Researcher: The target is an aspartic protease inhibitor from Cucumis, possibly just one domain of it. The site is a sheet of strands with a neighbouring helix and loops, and the binder is a nanobody, numbered sequentially along its chain.

Target: MADGTSIVIGTSNSITKDDPKVIEMAEYAIREQNQDLILNSVADGQIVKVFLSGNTYYNLVILAHHPHTFQGFYNATVLENTSKNVKVVVSFVPLP

Starting nanobody: QVQLVESGGGLVQAGDSLRLSCAASGRTFSGYAMGWFRQALGKEREFVAVISPSGGSTYYTDSVKGRFTISRDNAKNTVYLQMNSLKPEDTAVYYCARWSIPFNLPSPSVDEEFYWGQGTQVTVSS

Here is the predicted structure of the unmutated complex.
């Protein structure tokens, strides 16, 4: 079953790295960690829309750093459902 | 593989409190949002509450705001739902959930949105 689950859930599209909405989501994800992380860039990502729930996920690979450490990559996922006024970080994980 | 096991359900009277627990197994528990959903007999499963990976952000469906509190203990890989001022309309099977949206890119299609527990019954009598 090649992506058989995809026939019931939604769509996935690549992001435009400089899109103001994408930057907004990356900054939001960082702020929600309640740490002194500073966004350097969004290296990659995808937007996942789930038809049944109306949820939109911004699944991002970001480069960020603390003021006194070296930079690192993070995988961050932000859920948005505008009609329900939902915006939440559903995952924020360091990448090796 | 993620396994989620709910506990703490039971039969209570309207106005009572109840605390649900969800023990999660698997790596990177602290890196994922956790949530609670519920399903009343004959109805669709509905969202109740979500908590961010760090525990810094929470969100609740309108019908439980001010009564329910979601929390997590990342050292114990456990998420909780404190339910106060319970009403008969809160009667449902409560499911713990972890978001399953993949971290790695690119992904051309959407996997299942959640990993689910088996559920715990909460029954509120008047």
């Amino acid at each position: 079953m090649a992506d058989g689950t995809s026939i019931v859930i939604g769509t996935s599209n690549s992001i435009t790295k400089d899109d103001p909405k994408v930057i907004e989501m990356a900054e939001y994800a960082i702020r929600e960690q309640n740490q002194d992380l500073i966004l350097n860039s969004v290296a990659d990502g995808q937007i996942v829309k789930v038809f049944l729930s109306g949820n939109t996920y911004y699944n991002l690979v970001i480069l960020a750093h603390h003021p006194h450490t070296f930079q690192g990559f993070y995988n961050a996922t932000v859920l948005e459902n505008t009609s329900k006024n939902v915006k939440v970080v559903v995952s924020f994980v360091p990448l090796p | 593989q993620v396994q989620l096991v709910e506990s703490g359900g039971g039969l209570v009277q309207a106005g009572d409190s109840l605390r649900l627990s969800c023990a999660a197994s698997g790596r990177t528990f602290s890196g994922y949002a956790m949530g609670w959903f519920r399903q009343a007999l004959g109805k669709e499963r509905e969202f109740v509450a979500v908590i961010s990976p760090s525990g810094g952000s929470t969100y609740y469906t309108d019908s439980v705001k001010g009564r329910f509190t979601i929390s997590r203990d990342n050292a114990k890989n456990t998420v909780y739902l404190q339910m106060n001022s319970l009403k008969p309309e809160d009667t449902a099977v409560y499911y713990c959930a972890r978001w399953s949206i993949p971290f790695n890119l690119p992904s051309p299609s959407v996997d299942e949105e959640f990993y689910w527990g088996q559920g715990t019954q909460v029954t509120v009598s008047s």

Modeller: All structures and binding effects here come from prediction, not laboratory measurement. At the start, the binder's Gly31 and Ala33 in CDR1 pair backbones with the target's Phe92 and Val90. CDR2 reaches the helix, and CDR3 lies across the sheet. We compare each mutant with the parent, the best design so far.

Researcher: Take Tyr59→Arg/Phe103→Tyr/Leu105→Tyr. Tyr59 in CDR2 rests on the target's Val86, while in CDR3 Phe103 meets Asn75 and Leu105 grazes Gln46. Is this expected to enhance or reduce affinity?

Modeller: It is expected to do neither, so the parent stays. Arg59 hydrogen-bonds to the target's Tyr28 and Lys87 backbone, Tyr103 lies against Asn59, and Tyr105 has no steady partner. The new bonds may simply offset lost packing.

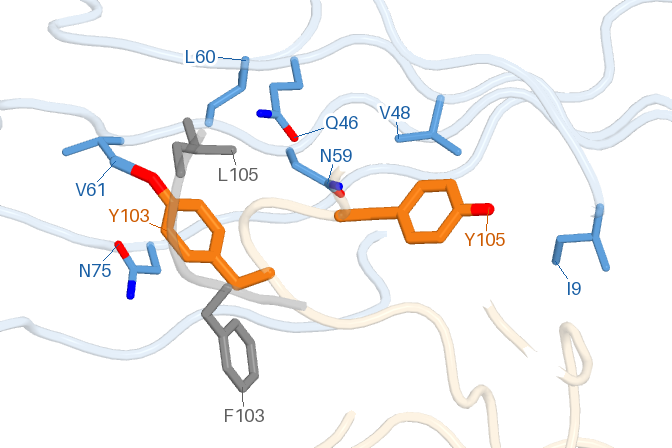
Phe103→Tyr and Leu105→Tyr near the target's Gln46, Asn59 and Asn75, with old side chains gray, new ones orange and target residues blue. Each close-up shows one of several predicted models, with close polar atoms joined by dashes; the discussion ignores those that don't recur across predictions.

Researcher: Ala33→Val/Tyr59→Phe/Phe103→Pro changes residues touching the target's Val90, Val86 and Asn75, respectively. True or false: it is predicted to outperform the parent.

Modeller: False, it is predicted to underperform, and has no reliable placement. Branched valine might crowd the paired backbones, but the three replacements cannot be separated.

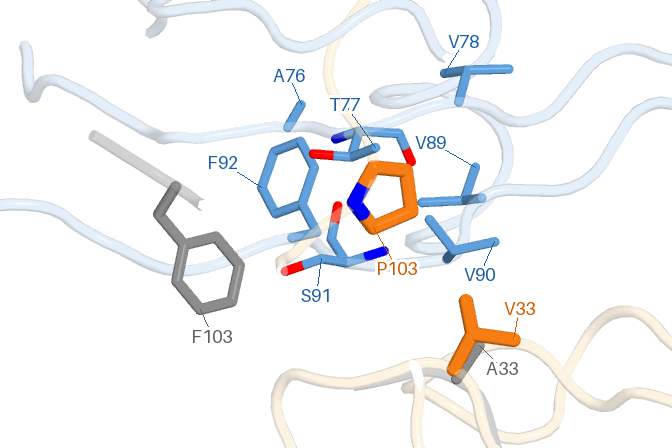
Ala33→Val and Phe103→Pro on the parent's pose, near the target's Thr77 and Val90.

Researcher: Trp99 in CDR3 packs against the target's Tyr57, Leu79 and Val90, and hydrogen-bonds to Tyr57. Would Trp99→Lys make a stronger or weaker predicted binder?

Modeller: Weaker, in the prediction, with no dependable pose. A flexible, charged chain probably cannot cover this hydrophobic patch as the broad indole ring does.

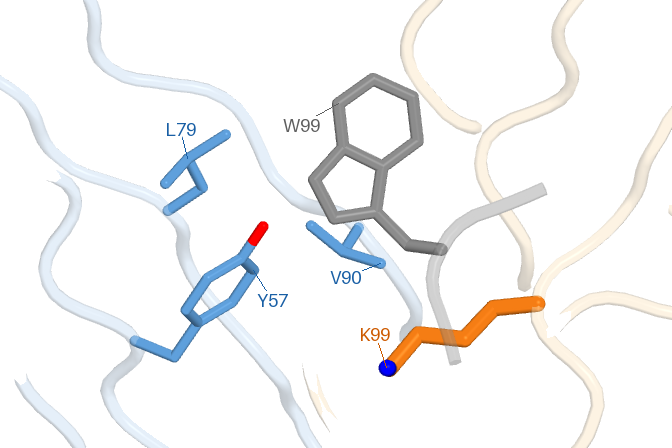
Trp99→Lys beside the target's Tyr57, Leu79 and Val90.

Researcher: Trp99→Glu/Ser107→Gly/Asp111→Asn replaces that same ring. Elsewhere in CDR3, Ser107 brushes the target's Ser12 and Asp111 has no steady contact. True or false: the mutant is expected to bind less well than the parent.

Modeller: True, it is expected to bind less well, and its position is uncertain. Burying a carboxylate in place of the ring is a plausible cost, though the other replacements may contribute.

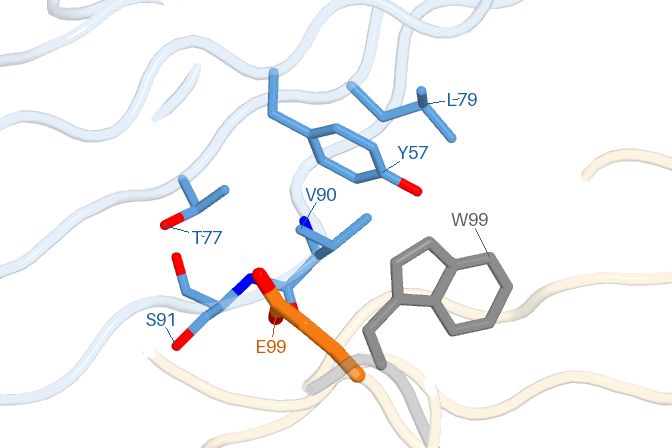
Trp99→Glu on the parent's pose, near the target's Tyr57, Leu79 and Val90.

Researcher: Trp99→Arg puts a flat guanidinium group where the indole meets the target's Tyr57, Leu79 and Val90. Is it expected to enhance or reduce affinity?

Modeller: It is expected to reduce it, and no convincing complex emerges. Arginine can stack on aromatic rings, but its charge likely suits the leucine and valine poorly.

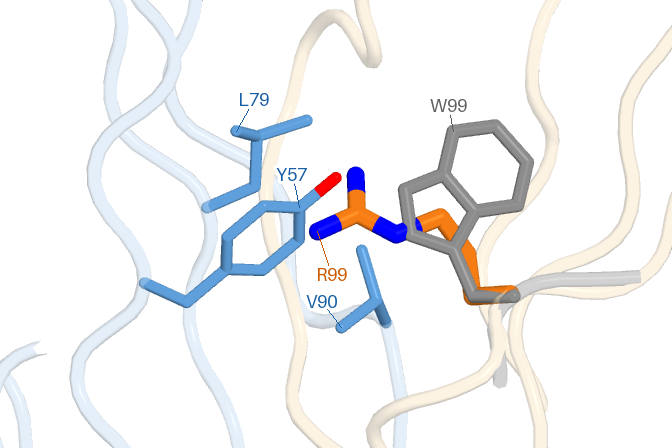
Trp99→Arg on the parent's pose, beside the target's Tyr57, Leu79 and Val90.

Researcher: Consider Ser57→Glu/Trp99→Ser/Glu112→Thr. Ser57 in CDR2 hydrogen-bonds to the target's Glu32, Trp99 covers its hydrophobic patch, and Glu112 in CDR3 has no regular partner. True or false: this would beat the parent in predicted binding.

Modeller: False, it is predicted to fall short, without a trustworthy pose. Serine would leave much of the patch uncovered, which could be explanation enough, so we learn little about the other two positions.

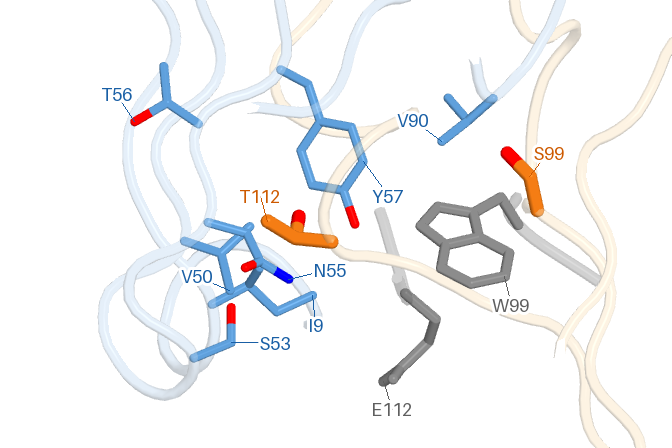
Trp99→Ser and Glu112→Thr on the parent's pose, near the target's Asn55, Tyr57 and Val90.

Researcher: Ala33 both packs against the target's Val90 and pairs with its backbone. Would you predict a stronger or weaker binder from Ala33→Glu?

Modeller: I would predict a weaker one, and its placement is unresolved. Paired backbones hold this side chain close to a nonpolar surface, where glutamate is probably too large and too charged.

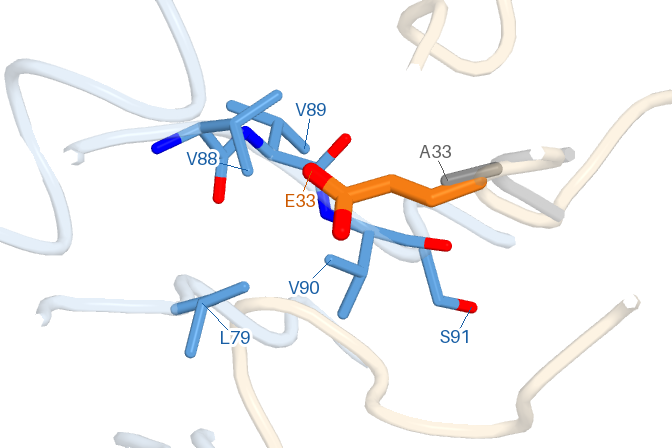
Ala33→Glu on the parent's pose, near the target's Val88, Val89 and Val90.

Researcher: Ser100→Gly/Ser109→Asp/Asp111→Glu changes three CDR3 residues, none in steady contact with the target. True or false: predicted binding falls below the parent's.

Modeller: False; predicted binding improves, and this becomes the parent. Gly100 still has no partner, Asp109 skims the target's Val8 and Ile9, and Glu111 skims Ser6. The binder's Glu112 now packs on Val50 and hydrogen-bonds to the target's Tyr57, and Tyr32 gains Val93. Meanwhile Pro53 loses Ser91, Trp99 loses Leu79 and Glu113 loses Val50. The gain may come from the loop resettling, but no single replacement can be credited.

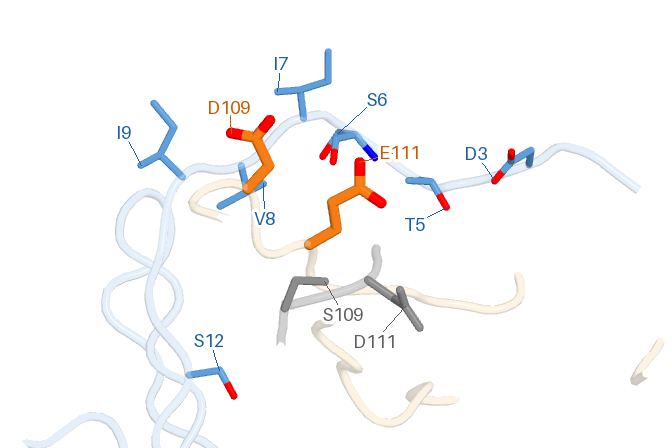
Ser109→Asp and Asp111→Glu near the target's Ser6, Val8 and Ile9.

Researcher: On this parent, Ser57→Asp replaces the hydroxyl that hydrogen-bonds to the target's Glu32. Is the expected effect on affinity enhancing or reducing?

Modeller: It is expected to be strongly enhancing, and the mutant becomes the parent. Asp57 hydrogen-bonds to the target's Tyr28, while the binder's Ser52 and the Ser54 backbone take up bonds to Glu32. That network presumably outweighs having two negative charges close together.

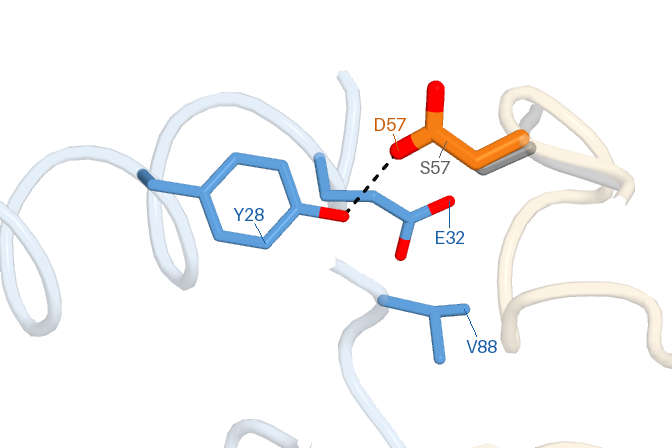
Ser57→Asp beside the target's Tyr28, Glu32 and Val88.

Researcher: Now Gly31→Asn/Asp57→Ser/Asp109→Ser. Gly31 pairs with the target's Phe92 backbone, Asp57 bonds to Tyr28, and Asp109 lightly touches Ile7, Val8 and Ile9. True or false: it would outperform the parent in the prediction.

Modeller: False, it is predicted to underperform badly. The pose shifts: Asn31 has no stable contact, Ser57 moves to the target's Phe92, Ser109 only grazes Ile7, and Ser52 loses Glu32. Undoing Asp57 probably contributes, though the other replacements may too.

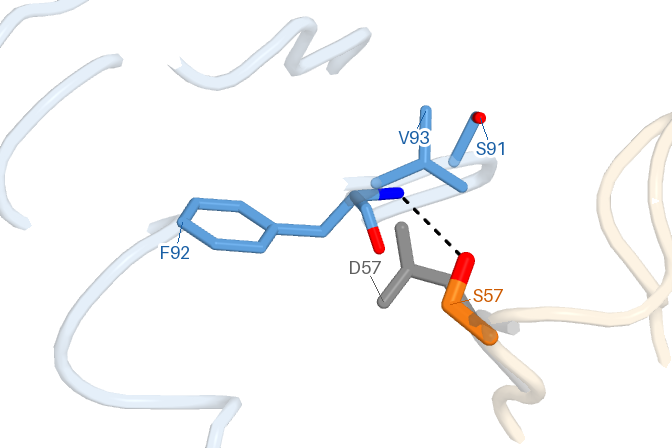
Asp57→Ser near the target's Ser91, Phe92 and Val93, with the parent laid onto the mutant's pose.

Researcher: Pro53 in CDR2 rests on the target's Val89. With Pro53→Gln, is the predicted binder stronger or weaker?

Modeller: Much weaker, as predicted. Gln53 hydrogen-bonds to the target's Gln33 and the Val89 backbone, and packs along Val89 to Ser91. However, Gly31 loses Phe92, Tyr32 loses Val93, and Ser52 stops packing on Glu32. Proline's rigid ring may hold a shape that its neighbours need, which local gains cannot replace.

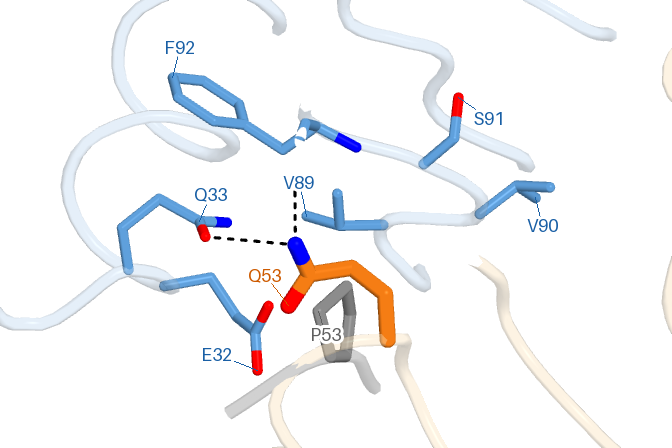
Pro53→Gln near the target's Gln33, Val89, Val90 and Ser91.

Researcher: Next is Tyr59→Ile/Pro108→Arg/Phe114→Tyr. Tyr59 now lies along the target's Val86 to Val88 and bonds to the Lys87 backbone. In CDR3, Pro108 brushes Ile9 and Gly10, and Phe114 has no steady contact. True or false: this is modelled to bind less well than the parent.

Modeller: False; it is modelled to bind about as well, and the parent stays. Ile59 keeps both valines, while Arg108 and Tyr114 have no lasting contacts. Hydrophobic packing seems sufficient at position 59 here, even without the hydrogen bond.

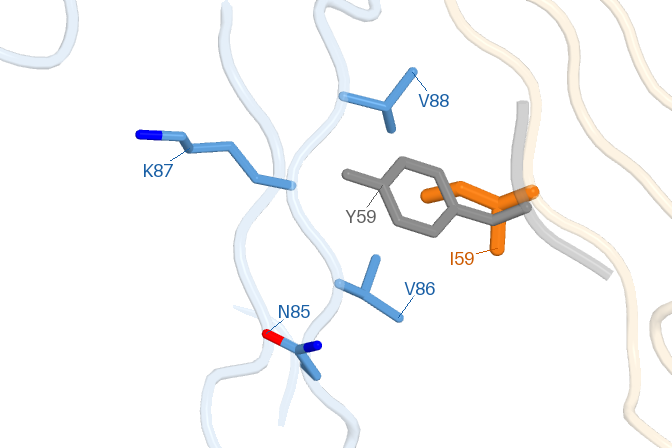
Tyr59→Ile beside the target's Val86, Lys87 and Val88.

Researcher: In Ser54→Lys/Asp57→Leu/Ile101→Ser, the original Ser54 bonds to the target's Glu32 and packs on Gln33, Asp57 bonds to Tyr28, and Ile101 in CDR3 has no steady partner now. Do you expect enhanced or reduced affinity?

Modeller: I expect it to be greatly reduced, and the complex is poorly defined. Lysine could in principle pair with Glu32, but losing two short polar residues probably dismantles the network at the helix. Their separate effects are unknown.

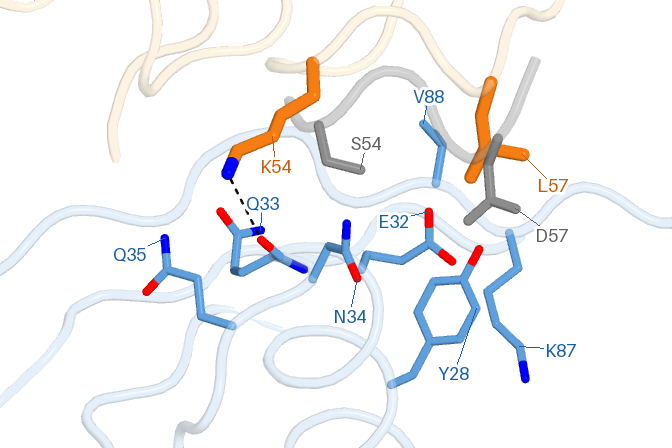
Ser54→Lys and Asp57→Leu near the target's Tyr28, Glu32 and Gln33.

Researcher: Try Tyr32→Met/Ser52→Tyr/Pro108→Arg. Tyr32 in CDR1 packs on the target's Ser91 and Val93, Ser52 bonds to Glu32, and Pro108 skims Ile9 and Gly10. True or false: its predicted binding surpasses the parent's.

Modeller: False, it is predicted to be far poorer, with no credible pose. Arg108 also appears in a mutant that ties, so suspicion falls on the other two. Tyrosine may be too bulky for the serine's place.

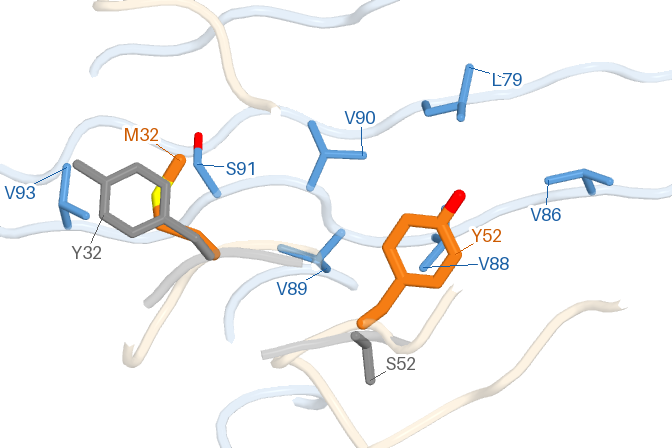
Tyr32→Met and Ser52→Tyr on the parent's pose, near the target's Val88, Ser91 and Val93.

Researcher: In this parent, Trp99 bonds to the target's Tyr57 and packs on it and Val90. Would Trp99→Lys give a stronger or weaker predicted binder here?

Modeller: A far weaker one is predicted, and it cannot be placed reliably. The added contacts at the helix apparently do not make up for losing the ring.

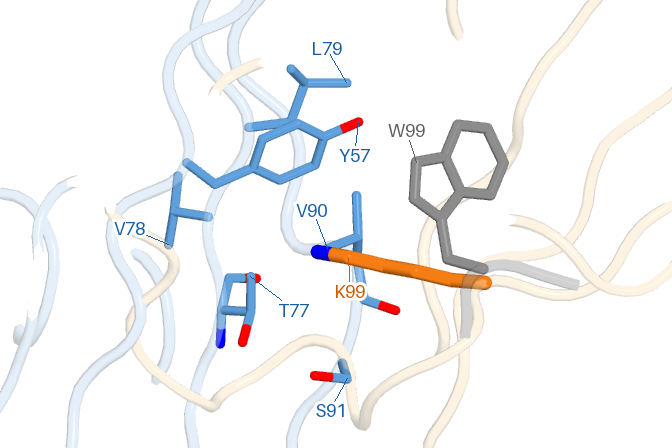
Trp99→Lys on the parent's pose, near the target's Tyr57, Leu79 and Val90.

Researcher: Take Tyr32→Phe/Gly55→His/Tyr59→Ala. Tyr32 touches the target's Ser91 and Val93, Gly55 in CDR2 grazes Glu32, and Tyr59 spans Val86 to Val88. True or false: the mutant is expected to lag behind the parent.

Modeller: True, it is expected to bind much less well. Phe32 keeps only Val93, Ala59 keeps only Val86, and His55 has no steady contact. The pose shifts, and Ser52 and the Ser54 backbone lose their bonds to Glu32. Reduced packing or a disturbed CDR2 turn could be responsible.

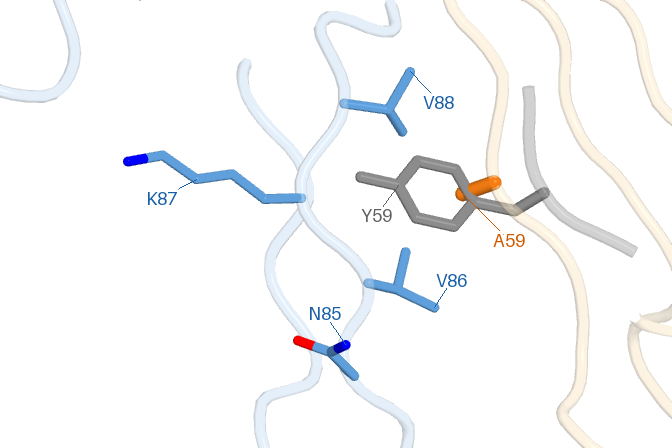
Tyr59→Ala beside the target's Val86, Lys87 and Val88.

Researcher: Val110 in CDR3 packs against the target's Gly10, Thr11 and Val48. Is Val110→Pro expected to enhance or reduce affinity?

Modeller: It is expected to reduce it. The pose moves, Pro110 meets the target's Val8 instead, and Glu112 loses its contacts with Val50, Ser53 and Asn55. Proline's restricted backbone likely redirects this stretch of loop.

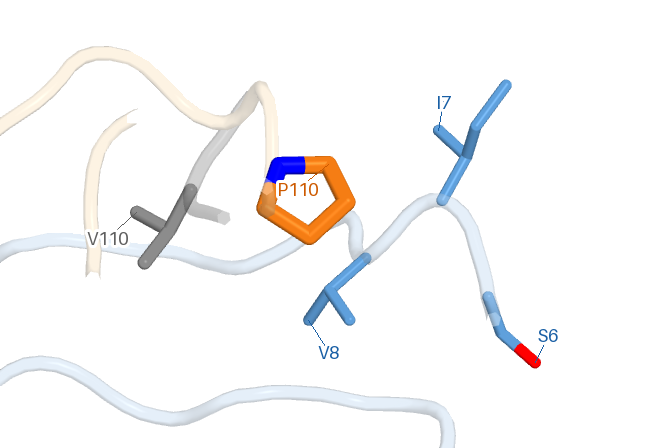
Val110→Pro near the target's Ser6, Ile7 and Val8, with the parent laid onto the mutant's pose.

Researcher: Which design comes out best overall?

Modeller: The one carrying Ser57→Asp/Ser100→Gly/Ser109→Asp/Asp111→Glu. It is predicted to bind far better than the start, with moderate confidence in its interface.

Final nanobody: QVQLVESGGGLVQAGDSLRLSCAASGRTFSGYAMGWFRQALGKEREFVAVISPSGGDTYYTDSVKGRFTISRDNAKNTVYLQMNSLKPEDTAVYYCARWGIPFNLPSPDVEEEFYWGQGTQVTVSS

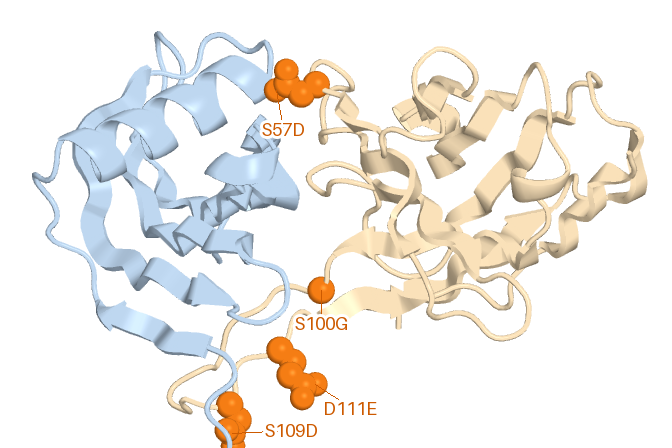
The whole final complex, with the target pale blue, the binder pale orange and the side chains that differ from the start as orange spheres.

Researcher: What does this target want from a binder?

Modeller: The predictions favor tryptophan at binder position 99, covering the target's Tyr57 and Val90. They favor small Gly31 and Ala33 pairing with the strand at Phe92 and Val90, with Tyr32 packing alongside. At the helix they favor short polar side chains: Asp57 for Tyr28, and Ser52 and Ser54 for Glu32, with Pro53 between them. In CDR3, Val110 packs on the sheet and Glu112 bonds to the target's Ser53, Asn55 and Tyr57. Position 59 is more tolerant, accepting tyrosine, isoleucine or arginine in the combinations tried.

They disfavor charged replacements at 33 or 99, glutamine at 53 and proline at 110. Less certainly, since those replacements come in groups, they also disfavor bulky side chains among the CDR2 residues facing Glu32.